The target was an Arm DNA-binding domain-containing protein from Flavobacteriaceae.

Target sequence: MLESSFGLGFFLKRPKIESKEWIVYFRITVDGIRKESSTKRKWDNTRWDQRFERAVGSKEDAKSLNFFLDSLTLKINEIKTEMMYSGKTITAEKIMDEVLG

Starting antibody Fv, with heavy (HC) and light (LC) chains each numbered sequentially: VH: QVQLQQSGPELVRPGVSVKISCKGSGYTFTLYNMHWVKQSHAESLEWIGVIKLVDLSVNYNQKFKDKATMTVDISSSTAYLELARLTSEDSAIYYCARSRLLRRYLNYWGQGTLVTVSS VL: DIVMTQTPKFLLVSAGDKVTITCKASQSVVIILTWYQQKPGQSPKLLIYYAALQAAGVPDRFTGSGYGTDFTFTISTVQAEDLAVYFCQQSNSSPYTFGGGTKVEIK

Predicted complex (target, then binder):
């Protein structure tokens, strides 16, 4: 039995109207199928490190964003684990629906 | 629609036991944990414990281990809290509240059951 | 047991004011910190879980932040309907414990 692949990533999306603050998004990938959604959080793209998928620096606003991303990671991993316990097929769409829902 | 319907108010004498119920509907009962919470005053909430419906294991707040017994009847989707040897200190509102299997927050609460121990 | 110290105990504010409530844990609860609202005559209602995540249907004016021992709950522009007692709860360690509550009243 092949184990499903799972990925979670965070990234900034450039807004259509020019702004110093971009929008923080997350992406769930299961077996190569991607689903993305906005966190509705804005962040200065010059203070973001895409290799670590986190805000840079030790200021309180950067720490707060990174803690929020950690909270969201915990929620998504719990949803995935709960689906595995129930024996349900795990898809990016199902996880995203539960996260947003 | 999710509902946690608790049994009605109890007026009891000291030394008696009481058993209150919490019937869950509108969700898959066995995919959740059932918690009980005591509210003695508007600003005093105490966690009594949790019963996990996946394996029926219990975890009590040590403060309540000799006072409270949590049980469940899966066939009726009903959780129970039994309070033994009641004293005036046990007068309070008692809530049932649920959490999802691995999640550690109480996402829905019953309406509460008032227990009054008269002297 | 982890003691949750919630401040202030009372807030009397005007509609439109920013409300800030803090909880300090006697030891780290990581991010497993929840905020509940209890309106008069009602049971508690989940607002914020895992320090910063809004429950479904909760208005955007309610936010939370924090990690470890220091947590903050904010109502950005308080409304008359926000009259309630607010509680934090840690559920990182058994027994789960609540803060002493903050009563918010609107002038």
């Amino acid at each position: 039995m092949l184990e499903s692949s799972f990925g979670l990533g965070f990234f900034l999306k450039r807004p259509k109207i020019e702004s110093k603050e971009w929008i923080v998004y997350f992406r769930i990938t299961v077996d190569g199928i991607r689903k993305e959604s906005s966190t509705k959080r804005k962040w200065d793209n010059t203070r973001w490190d895409q290799r670590f998928e986190r805000a840079v620096g030790s200021k309180e606003d950067a720490k707060s964003l990174n803690f929020f991303l950690d909270s969201l990671t915990l929620k998504i991993n719990e949803i995935k684990t709960e689906m595995m316990y129930s024996g349900k097929t795990i898809t990016a769409e199902k996880i995203m629906d539960e996260v947003l829902g | 629609q999710v509902q946690l319907q608790q049994s009605g108010p109890e007026l009891v004498r000291p030394g008696v036991s009481v058993k209150i119920s919490c019937k869950g509907s509108g969700y898959t009962f066995t995919l959740y944990n059932m918690h009980w919470v005591k509210q003695s005053h508007a600003e005093s909430l105490e966690w009594i414990g949790v019963i996990k419906l996946v394996d029926l294991s219990v975890n009590y707040n040590q403060k309540f281990k000799d006072k409270a017994t949590m049980t469940v009847d899966i066939s009726s989707s009903t959780a129970y809290l039994e309070l033994a040897r009641l004293t005036s200190e046990d007068s309070a509102i008692y809530y049932c509240a649920r959490s999802r299997l691995l999640r550690r927050y109480l996402n829905y609460w019953g309406q509460g059951t008032l227990v009054t121990v008269s002297s | 047991d982890i003691v949750m110290t919630q401040t202030p105990k009372f807030l009397l504010v005007s509609a439109g004011d920013k409300v800030t409530i803090t909880c300090k844990a006697s030891q780290s609860v990581v991010i497993i910190l929840t905020w509940y609202q209890q309106k008069p005559g009602q049971s508690p209602k989940l607002l914020i879980y895992y320090a910063a995540l809004q429950a479904a249907g909760v208005p955007d004016r309610f936010t939370g932040s924090g990690y470890g021992t220091d947590f903050t709950f904010t109502i950005s522009t308080v409304q008359a309907e926000d009259l309630a007692v607010y509680f934090c709860q840690q559920s990182n360690s058994s027994p789960y414990t609540f803060g002493g509550g903050t009563k918010v009243e609107i002038k």

All structures and binding effects here were predicted by computation, and none was measured experimentally.

## Design 1: LC A52P

The first mutation, LC A52P, left predicted binding about the same. In CDR-L2, alanine had packed against target F68, and proline touched both F68 and S71. The ring apparently fitted without adding much, so the starting design remained the reference.

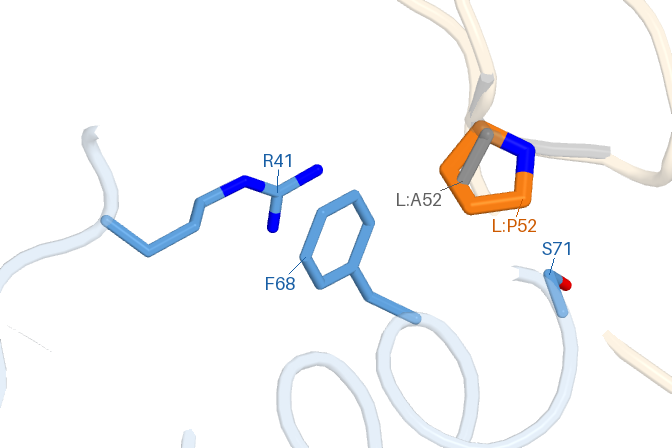
LC A52P near target R41, F68 and S71, with the old side chain gray, the new one orange and target residues blue. Only one of the repeated predictions is pictured each time, with dashes for its possible hydrogen bonds; a bond that most other predictions lack is treated as absent in the text.

## Design 2: LC Y49S and L53I

The model suggested that LC Y49S with L53I lowered affinity. Framework Y49 had packed against and hydrogen-bonded to target K75, while serine made no lasting contact. In CDR-L2, I53 kept leucine's contacts with target F68, S71 and L72 but lost K75. LC Y50 picked up packing on S71 and K75. Neither mutation could be blamed individually, and both were dropped.

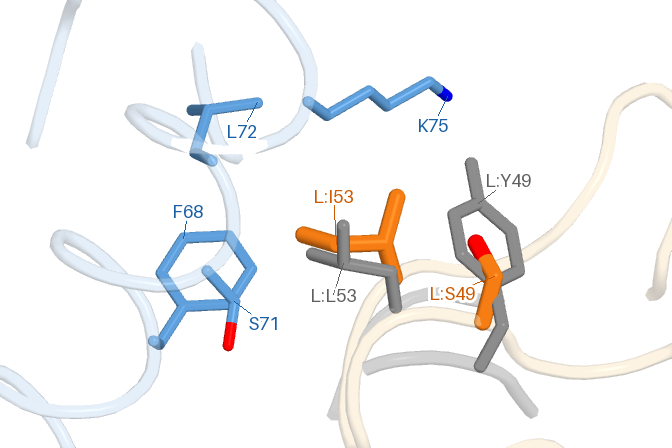
LC Y49S and L53I with target F68, S71, L72 and K75.

## Design 3: HC R100G

Under HC R100G, predicted binding was better. This CDR-H3 arginine had formed a salt bridge with target E82, which glycine only grazed. However, HC L101 gained a backbone hydrogen bond to E82, HC L102 packed against target E78, and HC L31 reached target S86. Removing the long side chain may have let the loop settle more closely on the helix. This design became the reference.

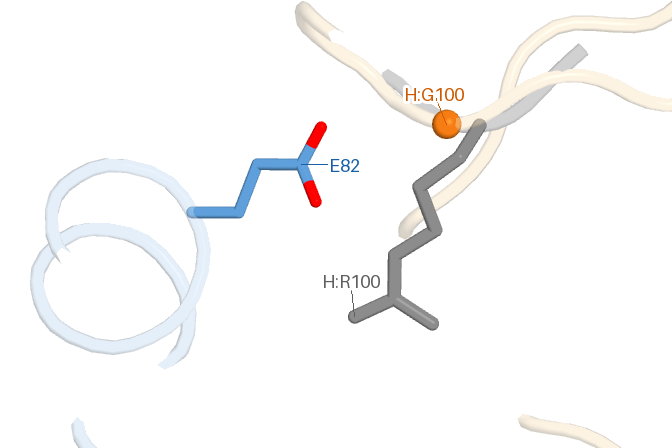
HC R100G beside target E82.

## Design 4: HC G100R and L102S

The variant combining HC G100R and L102S bound far worse in the model. The restored arginine paired with target E98 but sat near the like charge of target K88. Serine hydrogen-bonded to target E82, giving up leucine's packing on E78, T81 and E82. The HC L31 and L101 contacts gained in design 3 vanished, as did HC R103's packing on E78. Repulsion and lost nonpolar surface may both have contributed, and the pair was discarded.

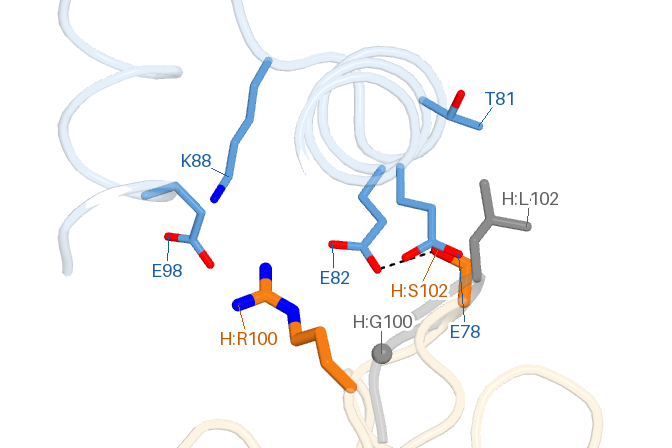
HC G100R and L102S with target E78, T81, E82, K88 and E98.

## Design 5: LC L53F

LC L53F was expected to bind far less tightly than the reference. Leucine had nestled among target F68, S71, L72 and K75, whereas the phenylalanine design could not be placed reliably on the target. The rigid ring was plausibly too bulky for this patch, and leucine stayed.

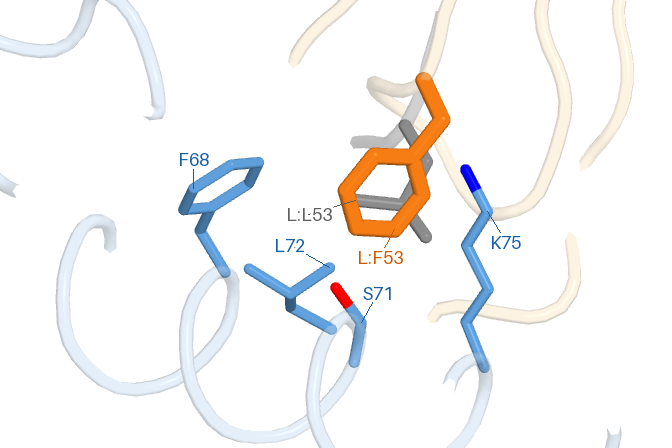
LC L53F with target F68, S71, L72 and K75.

## Design 6: HC V54S

With HC V54S, binding was expected to stay about level. The CDR-H2 valine had rested against target Y85, and the small, polar serine made no persistent contact. That packing therefore seemed dispensable, although the reference kept valine.

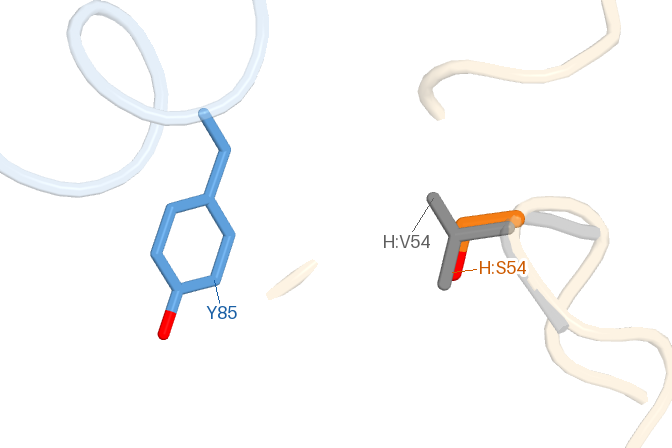
HC V54S near target Y85.

## Design 7: HC S99N

Next came HC S99N, which badly hurt predicted binding. Neither residue held a contact with the target, yet the antibody bound in a different pose. The larger asparagine may have disturbed the base of CDR-H3, something the contacts could not establish. Serine was retained.

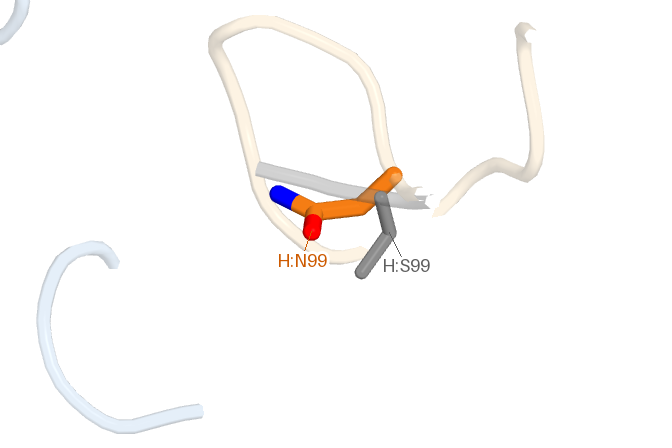
HC S99N, with the old binder laid onto the new pose and no target residue close enough to draw.

## Design 8: HC L102F

The model put the affinity of HC L102F below that of the reference. Phenylalanine kept the packing on target T81 and E82 and the backbone hydrogen bond to E82, but traded target E78 for Y85. HC R103 lost its packing on target I79 and its backbone bond to E82, and HC L31 left target S86. The ring probably nudged its neighbors out of place, and it was not kept.

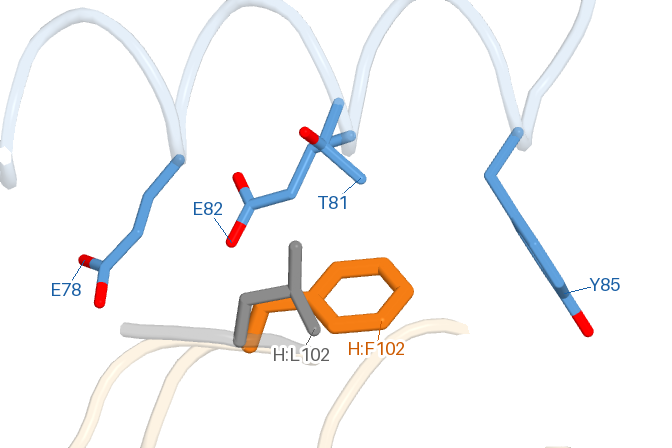
HC L102F with target E78, T81, E82 and Y85.

## Design 9: HC V54M

Under HC V54M, computed binding was far worse. Methionine lost valine's contact with target Y85 and found no stable replacement. Serine had lost the same contact harmlessly, so the contacts did not explain the drop. The longer side chain may have been hard to accommodate, and valine stayed.

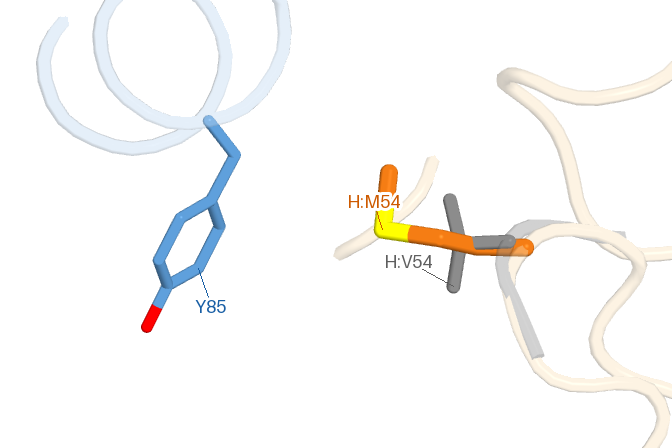
HC V54M near target Y85.

## Design 10: LC I31F

The LC I31F variant was predicted to bind far worse. In CDR-L1, isoleucine had packed against target S71 and L74. Phenylalanine kept both and added target D70, so the drop involved no lost contact here. A bulky ring beside an acidic side chain may have been a poor fit. The reference was unchanged.

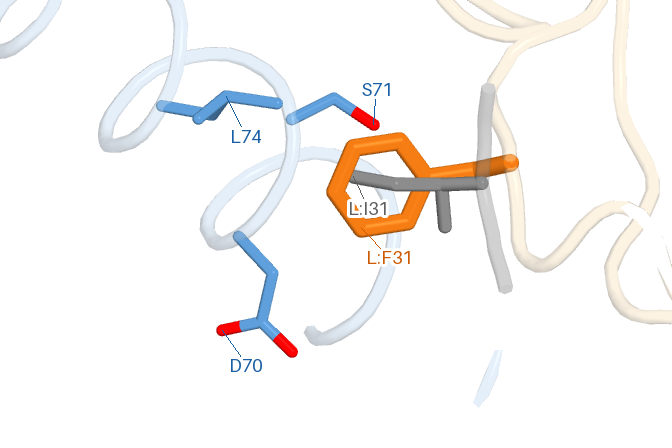
LC I31F with target D70, S71 and L74.

## Design 11: HC L31I

HC L31I was expected to bind much less tightly than the reference. The CDR-H1 leucine had packed against target S86, which isoleucine scarcely reached. HC L102 also lost packing on target E82, while HC R103 lost its contact with target I79 and its backbone bond to E82. Branching closer to the backbone may have shifted how the heavy chain sat, and leucine was kept.

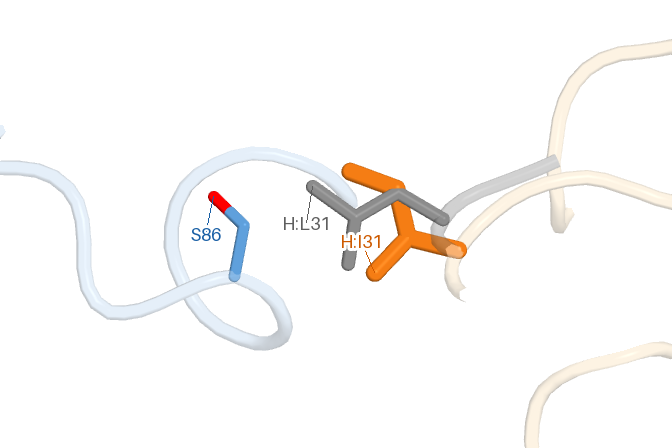
HC L31I beside target S86.

## Design 12: LC Y49T

With LC Y49T, binding was expected to increase. Like serine in design 2, threonine gave up tyrosine's hydrogen bond and packing with target K75. Elsewhere, LC Y50 gained packing on target S71, LC A56 reached target G101, and LC D60 formed a salt bridge with target K40. A smaller residue may have allowed a closer approach. Design 2's decline thus seemed more likely to reflect L53I or serine itself than the missing tyrosine. This design became the reference.

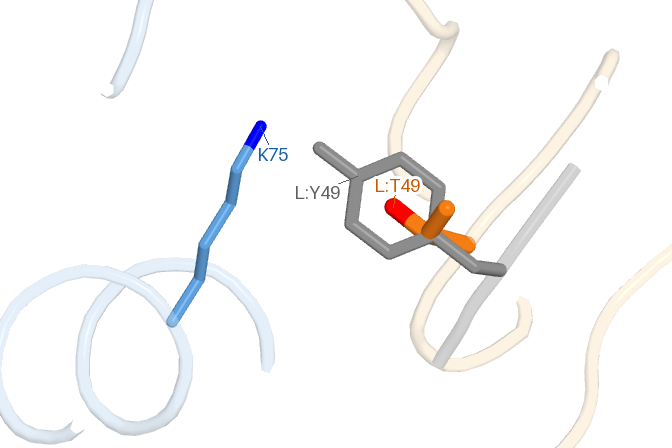
LC Y49T near target K75.

## Design 13: LC I31R and L53F

Pairing LC I31R with L53F severely hurt predicted binding. The original residues had together covered target F68, S71, L72, L74 and K75, but the variant had no dependable bound arrangement. L53F alone had done the same in design 5, so little could be concluded about arginine. Neither was carried forward.

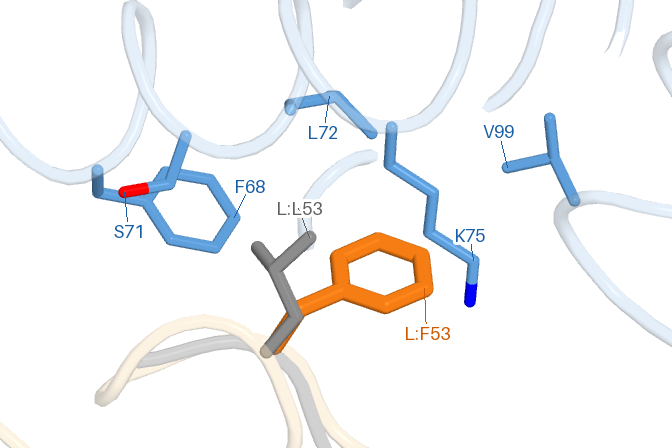
LC L53F with target F68, S71, L72, K75 and V99.

## Design 14: HC L101W

The model suggested that HC L101W left affinity far lower than before. This CDR-H3 leucine had packed against target Y85 while its backbone bonded to target E82. With tryptophan, no convincing complex emerged, possibly because the indole crowded the loop off the helix. Leucine remained.

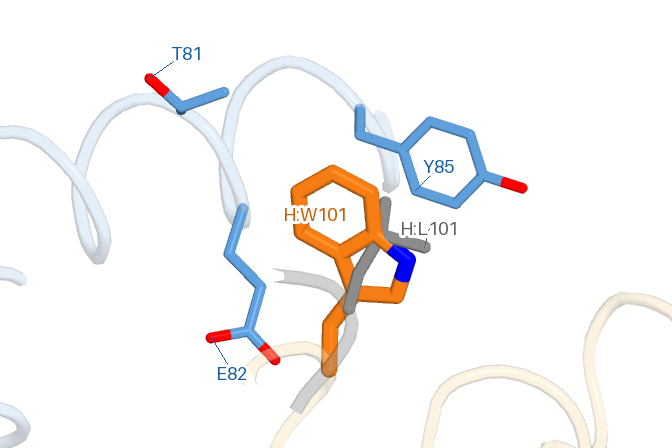
HC L101W with target T81, E82 and Y85.

## Design 15: HC L102I and LC I32L

Under HC L102I and LC I32L together, predicted binding was better. HC I102 preserved leucine's packing on target E78, T81 and E82 and its backbone bond to E82. In CDR-L1, L32 packed against target L74, which isoleucine had only brushed. That nonpolar contact offered a plausible explanation, but neither mutation was tested alone. Both were kept.

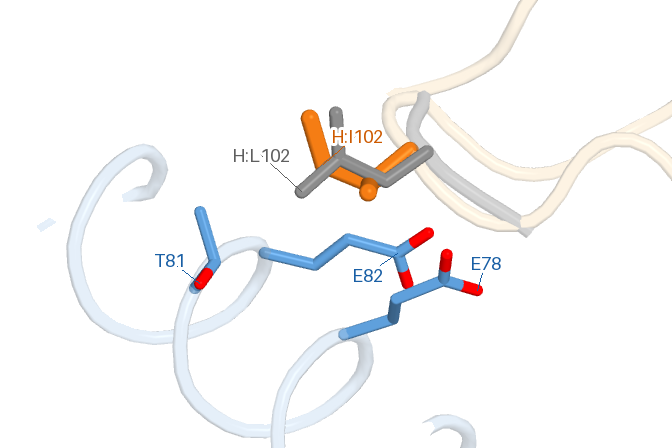
HC L102I with target E78, T81 and E82.

## The resulting antibody

Design 15 was the best overall, carrying HC R100G and L102I with LC I32L and Y49T. It had a confidently modelled interface and was predicted to bind far better than the start.

Final sequence: VH: QVQLQQSGPELVRPGVSVKISCKGSGYTFTLYNMHWVKQSHAESLEWIGVIKLVDLSVNYNQKFKDKATMTVDISSSTAYLELARLTSEDSAIYYCARSGLIRRYLNYWGQGTLVTVSS VL: DIVMTQTPKFLLVSAGDKVTITCKASQSVVILLTWYQQKPGQSPKLLITYAALQAAGVPDRFTGSGYGTDFTFTISTVQAEDLAVYFCQQSNSSPYTFGGGTKVEIK

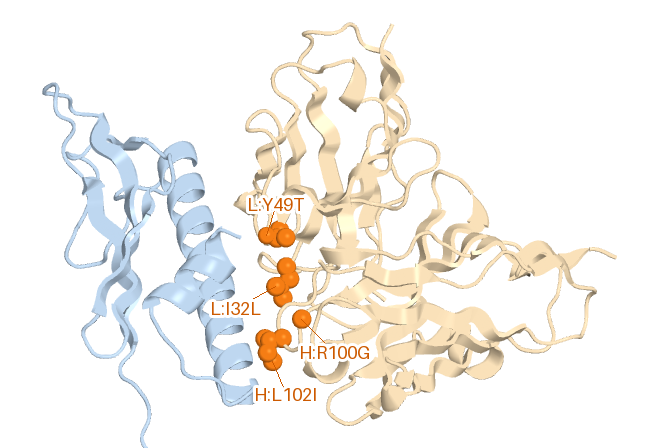
The final complex, with the target pale blue, the binder pale orange and side chains that differ from the start as orange spheres.

## What the target wanted

The predictions favored a binder lying along the target's helical surface from F67 to S86. CDR-H3 held target E82 through backbone hydrogen bonds from HC L101, I102 and R103, and R103 supplied the positive charge for target E82 and E98. Medium aliphatic side chains suited the surrounding surface: HC L101 on Y85, HC I102 on E78, T81 and E82, and HC L31 on S86.

The light chain likewise used aliphatic residues, with I31 and L32 on target L74 and L53 among target F68, S71, L72 and K75. LC Y50 packed and hydrogen-bonded at target S71 and E78, and LC Y67 met target F67, although neither tyrosine was varied.

The predictions favored glycine at HC 100 and threonine at LC 49, even at the cost of direct polar contacts. They disfavored aromatic replacements at HC 101, HC 102, LC 31 and LC 53, along with asparagine at HC 99, methionine at HC 54 and isoleucine at HC 31. Fit appeared to matter more than added bulk, and even exchanging leucine for isoleucine needed checking at each position.